Mutations in a minibinder against IbaG

A tyrosine on a helix of IbaG, an acid stress protein from Enterobacterales, lies at the center of the site examined here. All structures and binding outcomes are computer predictions, not measurements.

Target sequence: MENHEIQTVLMNALSLQEAHVSGDGSHFQVIAVGEVFDGMSRVKKQQAVYGPLAEYIADNRIHALSIKAYTPQEWARDRKLNGF

Starting binder, 74 residues: SLSEFERVMRVAIKAPSSPEELDEMLEDWAREYREEYRRRGGREEISVDELVESMRRALGLSDEEVRRLKRRLQ

Structure prediction before any mutation:
């Protein structure tokens, strides 16, 4: 699966403000920024991101996935730490 | 639901970049699972051992991962 395909799926499913996807076609890293995450625990944010991708993981189109999920407010604080 | 929670967690445990990251993730999940169990009208009766053994079966955890998780929850 390609990085931009993952980005498109997440942007659409969660109405994200931003999504940044890197990876080698098997192991992916995702930064997701969305108002949807407001009030969510870290675990619930992960659940929200993994949900739309579950079938791709079950089909081995995604082998491993690392997630950082932020509200826009959290992202404004932390973006430089992630190189943005 | 619990089955959606487990499905997502089985996927998420493949992602950690270090053993420490995995341990933190498992601890967070265990604590949230206990809280969900309480909210559904359960009492605080699920033991650490019972909880961790349920997670071992659901997620395929190694003996070492189980031992570290139990230590963190105590």
């Amino acid at each position: 699966m390609e990085n931009h395909e993952i980005q498109t799926v997440l942007m659409n499913a969660l109405s994200l403000q931003e999504a940044h996807v890197s990876g080698d076609g098997s192991h992916f890293q995702v930064i997701a920024v969305g108002e949807v995450f407001d009030g969510m625990s870290r675990v619930k944010k992960q659940q929200a991101v993994y949900g739309p991708l579950a079938e791709y993981i079950a089909d081995n189109r995604i082998h491993a996935l690392s997630i950082k999920a932020y509200t826009p407010q959290e992202w404004a604080r932390d973006r430089k730490l992630n190189g943005f | 639901s619990l089955s959606e929670f487990e499905r997502v967690m089985r996927v998420a445990i493949k992602a950690p970049s270090s053993p420490e990251e995995l341990d933190e993730m498992l601890e967070d999940w265990a604590r949230e699972y206990r809280e969900e169990y309480r909210r559904r009208g359960g009492r605080e009766e699920i033991s650490v051992d019972e909880l961790v053994e349920s997670m071992r079966r659901a997620l395929g955890l190694s003996d070492e991962e189980v031992r570290r998780l139990k230590r963190r929850l105590q």

That tyrosine, target Y50, meets binder V8 and A12 on helix 1. From binder helix 2, D28, W29 and E32 reach target S41, R42 and V43. Each round mutates the working design, the best so far, and is compared with it. Below, residues belong to the binder unless marked as the target's.

Round 1. D28Y seemingly lowers affinity for the target in the prediction. D28 on helix 2 forms a salt bridge with target R42, which a neutral tyrosine cannot replace. The variant cannot be placed reliably, so the lost charge is only a likely cause. D28 stays.

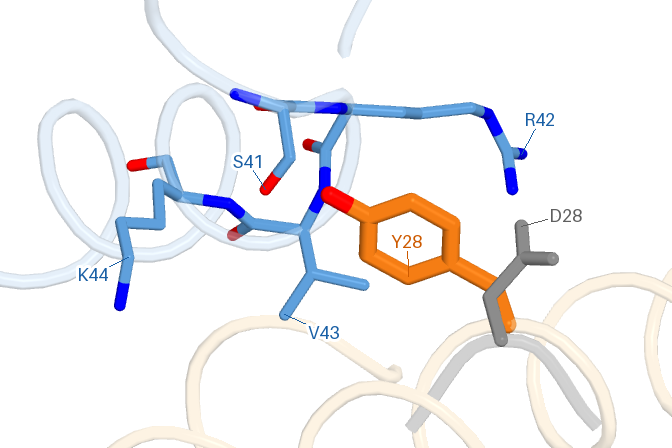
D28Y overlaid on the earlier pose near target S41, R42, V43 and K44, with the old side chain gray, the new one orange and target residues blue. Dashes in these pictures mark polar contacts in a single prediction; a bond that most other predictions lack is treated as absent in the text.

Round 2. When P16A enters the binder, predicted affinity rises sharply. The loop proline has no stable target contact, and alanine only grazes target A64. Nearby, however, K14 now lies against target I57 and hydrogen bonds to its backbone and to target N60. Removing proline's backbone constraint may let the end of helix 1 settle into place. P16A is carried forward.

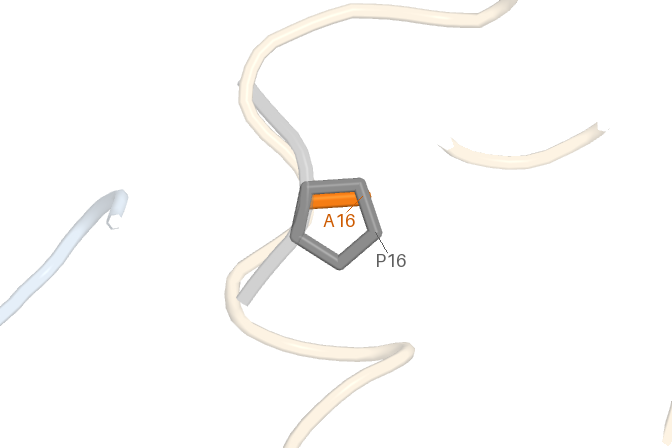
P16A, with the old binder overlaid on the new pose and no target residue close enough to show.

Round 3. With V8Q, the modelled association deteriorates. V8 on helix 1 fits against target Q47, Y50 and G51. Glutamine hydrogen bonds to target Q47 but leaves the other two, and M9 loses its contact with target Q47. A polar bond appears to be a poor trade for compact nonpolar packing. V8 stays.

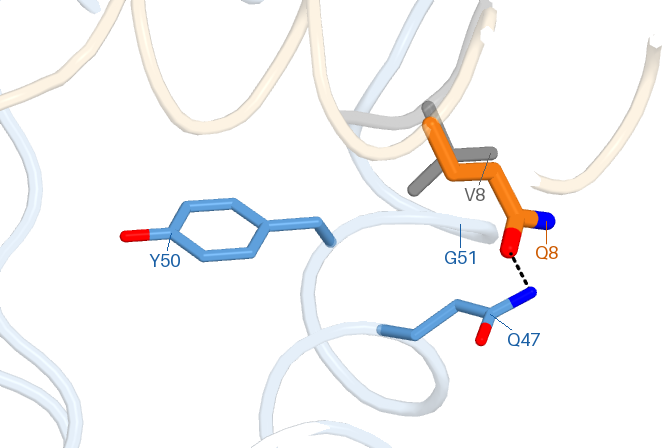
V8Q beside target Q47, Y50 and G51.

Round 4. The V11T, S17P and E21H variant is predicted to bind better. On helix 1, T11 keeps valine's contacts with target A54 and I57. Loop residue P17, like the serine, only brushes target A64, L65 and S66. On helix 2, H21 rests against target S66, replacing glutamate's hydrogen bond, and E32 gains a hydrogen bond to the target V43 backbone. Proline may stiffen the loop, but no single mutation can be credited. All three join the working design.

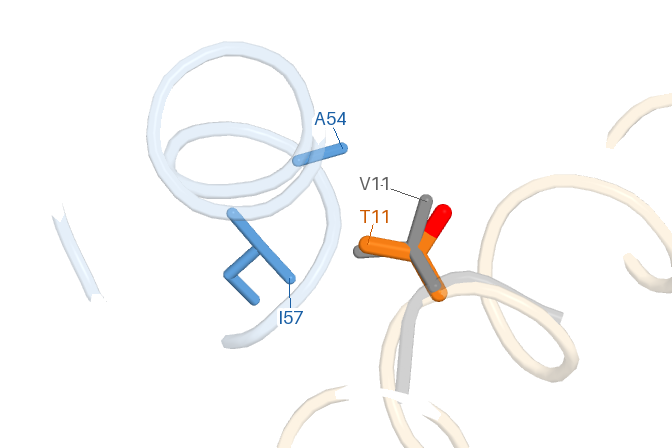
V11T beside target A54 and I57.

Round 5. Predicted affinity after F5L, V8Q and L22A is greatly reduced. F5 on helix 1 covers target V43 and Q47, whereas the smaller leucine scarcely reaches the latter. Q8 again gives up target Y50 and G51, and position 22 has no stable contact either way. M25 gains target Y50, but M9, H21 and E32 lose contacts. Thinner packing along helix 1 plausibly contributes. None is kept.

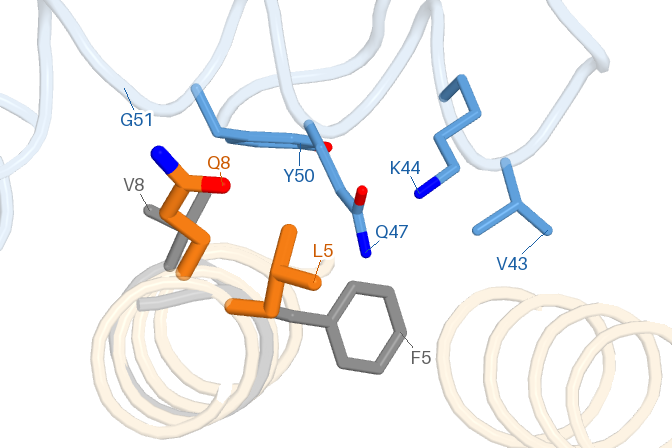
V8Q and F5L near target V43, K44, Q47, Y50 and G51.

Round 6. P17S, H21E and M55L render the binder much less potent in the model. S17 and E21 both hydrogen bond to target S66, yet F5 loses target V43, and K14 and E32 lose bonds to the target backbone. Position 55 on helix 3 stays off the interface. The reversions hint that P17, H21 or both contribute in round 4, although an effect of M55L on the fold is possible. The working design stands.

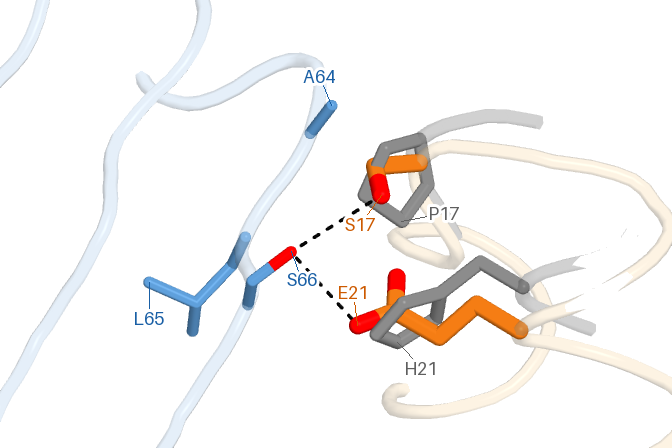
P17S and H21E beside target A64, L65 and S66.

Round 7. The A12Y variant's computed affinity is far lower than the working design's. A12 on helix 1 sits against target Y50. Tyrosine reaches both target Q47 and Y50, and M25 gains the latter, but V8 loses target Y50 and G51, and M9 loses target Q47. The bulky ring probably pushes its neighbors off the surface. A12 stays.

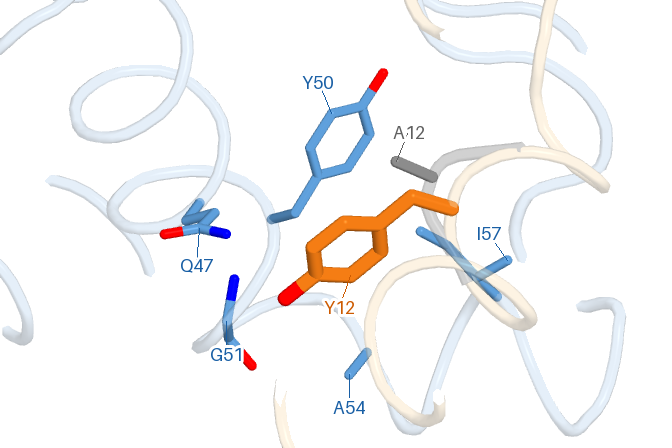
A12Y among target Q47, Y50, G51, A54 and I57.

Round 8. When F5P, P17K and E32L are introduced, predicted affinity falls steeply, and no dependable binding arrangement emerges. Proline removes the ring that covers target V43 and Q47 and may distort helix 1. Lysine may loosen the loop. Leucine cannot make the hydrogen bonds from E32 to target S41 and the backbone of target R42 and V43. Their separate effects are unknown, and all are dropped.

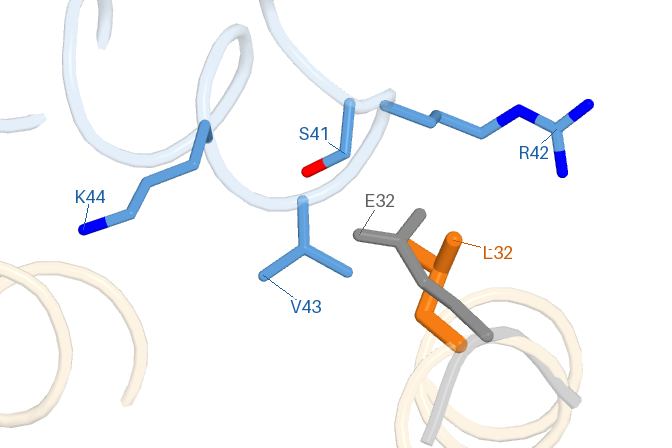
E32L overlaid on the earlier pose near target S41, R42, V43 and K44.

Round 9. With E4R, A15V and R67E, the association is predicted to weaken. A15, at the end of helix 1, touches target I57 and shares a backbone hydrogen bond with target L65. Valine keeps both and adds packing along target I62 to L65, but K14 loses its hold on target I57 and N60. R4 gives up glutamate's marginal contact with target Q47, and position 67 on helix 4 remains off the interface. Crowding by valine is one possible explanation. None is retained.

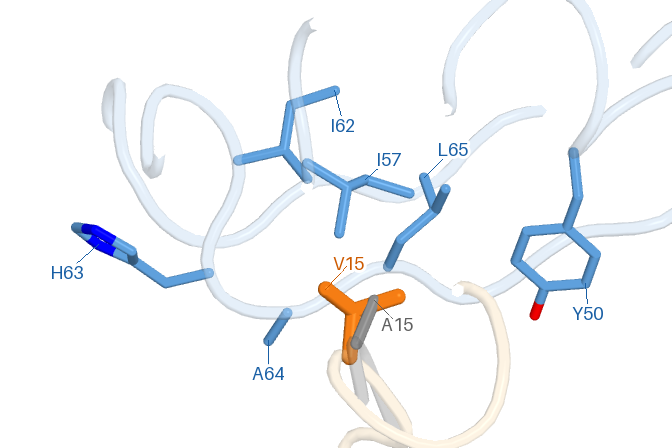
A15V near target Y50, I57, I62, H63, A64 and L65.

Round 10. The A15M, D28N and W29P variant is expected to bind far worse, and its placement is uncertain. Methionine adds bulk beside the target L65 backbone, and asparagine removes the charge that pairs with target R42. Proline may kink helix 2, and it removes the tryptophan that lies against target V43 and hydrogen bonds to target Q46. Any of these could be costly, and all are discarded.

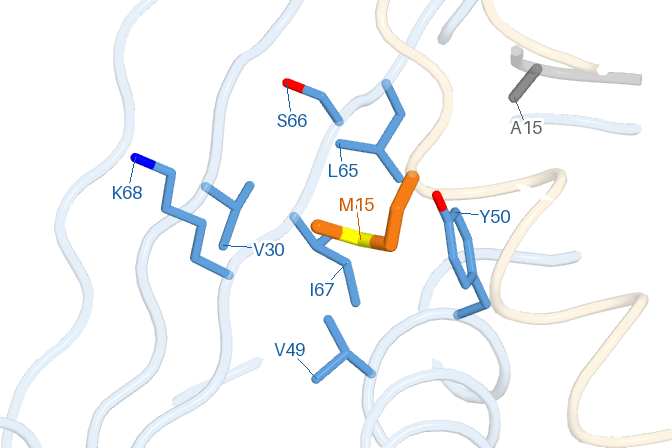
A15M overlaid on the earlier pose near target V30, V49, Y50 and L65 to K68.

Round 11. Modelled affinity after E44S is essentially unchanged. Neither glutamate nor serine at this loop position makes a lasting target contact, which probably explains the tolerance. The working design keeps E44.

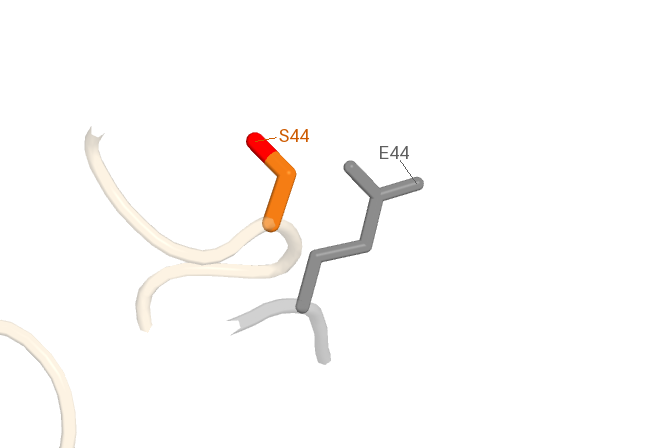
E44S, with no target residue close enough to show.

Round 12. V8M makes the binder less potent, by prediction. Methionine preserves valine's contacts with target Q47, Y50 and G51, and T11, K14 and W29 gain others. However, F5 loses target V43, M9 loses target Q47, and K14 loses its bond to the target I57 backbone. Taken with V8Q, this suggests that a longer side chain shifts helix 1 even when it is nonpolar. V8 stays.

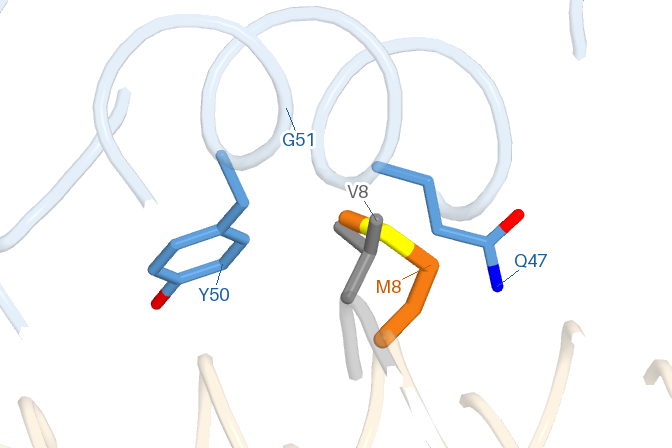
V8M beside target Q47, Y50 and G51.

Round 13. D28Y, now in the updated working design, gives a much lower predicted affinity. Tyrosine hydrogen bonds to target R42 and lies against target R42 and V43, but the salt bridge is gone. Although T11 and K14 gain contacts, F5 loses target V43 and V8 loses target Y50 and G51. As in round 1, a small charged residue seems to suit this spot better than a neutral ring. D28 stays.

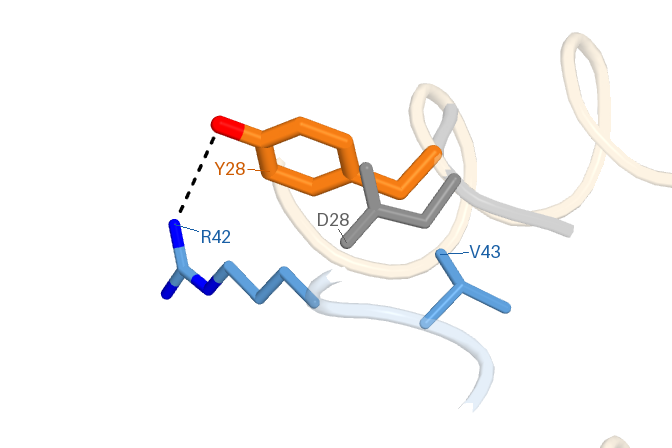
D28Y beside target R42 and V43, with the old binder overlaid on the new pose.

Round 14. When A12Q, K14E and P17L go in together, computed affinity drops sharply and the model finds no convincing complex. Glutamine adds bulk against target Y50, and leucine removes the loop's proline. Glutamate reverses the charge at position 14 and cannot donate lysine's hydrogen bonds to target I57 and N60. The causes cannot be separated, and none is kept.

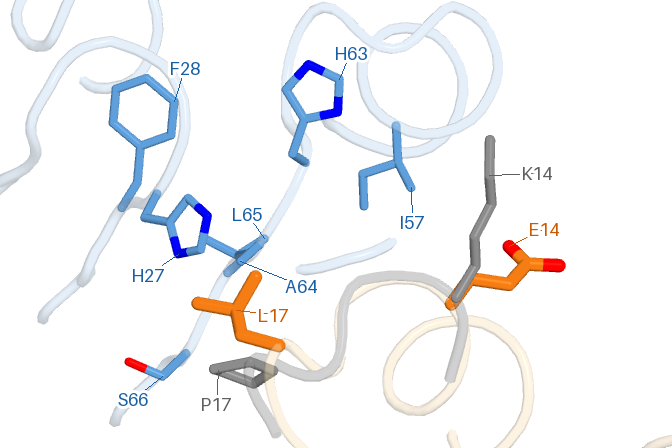
K14E and P17L overlaid on the earlier pose near target H27, F28, I57 and H63 to S66.

Round 15. With A12E, the predicted association deteriorates greatly. No trustworthy placement results, so the new contacts are unknown. Glutamate would put a larger, charged group where alanine meets target Y50. Together with A12Y, this points to a tight space that favors a small side chain. A12 stays.

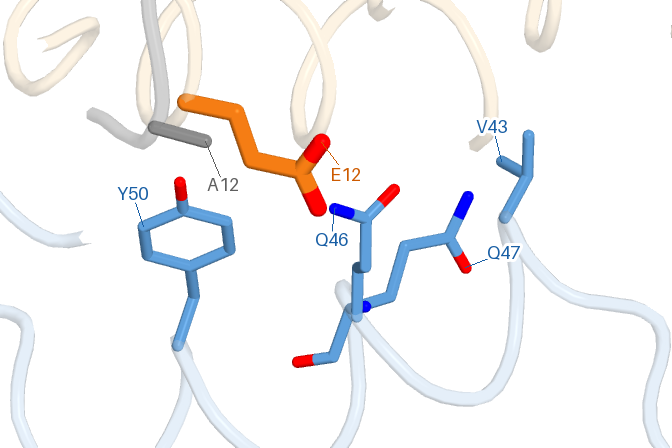
A12E near target V43, Q46, Q47 and Y50.

Round 16. The A15V variant is predicted to bind worse. Valine again adds packing along target I62 to L65, while K14 loses its hydrogen bonds to target I57 and N60, and E32 loses its bond to the target V43 backbone. Valine alone thus reproduces the direction of round 9, perhaps because its branched side chain displaces the end of helix 1. A15 stays.

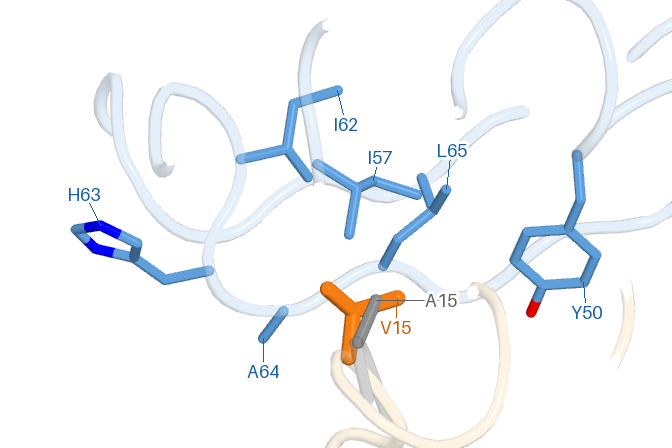
A15V alone, near target Y50, I57, I62, H63, A64 and L65.

Round 17. Computed affinity after Y33F is improved. Y33 on helix 2 has no stable target contact, whereas phenylalanine settles against target V43. Without its hydroxyl, the ring presumably fits better into the nonpolar cluster that F5 and W29 form around that valine. Y33F is carried forward.

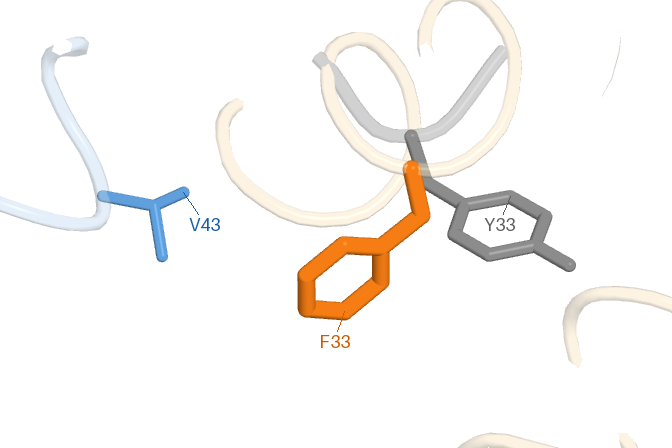
Y33F beside target V43.

The best design overall carries V11T, P16A, S17P, E21H and Y33F, and is predicted to bind far better than the starting binder, with a confidently modelled interface.

Final binder: SLSEFERVMRTAIKAAPSPEHLDEMLEDWAREFREEYRRRGGREEISVDELVESMRRALGLSDEEVRRLKRRLQ

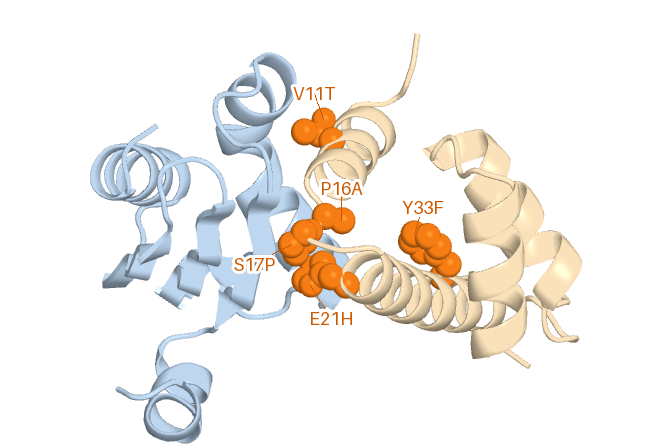
The final complex, with the target pale blue, the binder pale orange and side chains that differ from the start as orange spheres.

The predictions favor compact side chains along helix 1: valine at 8 against target Q47, Y50 and G51, alanine at 12 against target Y50, and alanine at 15, whose backbone pairs with target L65. M9 and T11 extend this face to target Q47, A54 and I57. Around target V43, the favored design has aromatic rings from F5, W29 and F33. Its polar anchors are D28 for target R42, E32 for target S41 and the adjoining backbone, and K14 for target I57 and N60. Alanine is preferred to proline at 16, while support for T11, P17 and H21 comes only from combined mutations.

The predictions disfavor larger residues at 8, 12 and 15, and a neutral ring in place of D28. An added contact or hydrogen bond at the mutated position repeatedly fails to help when neighboring residues lose theirs.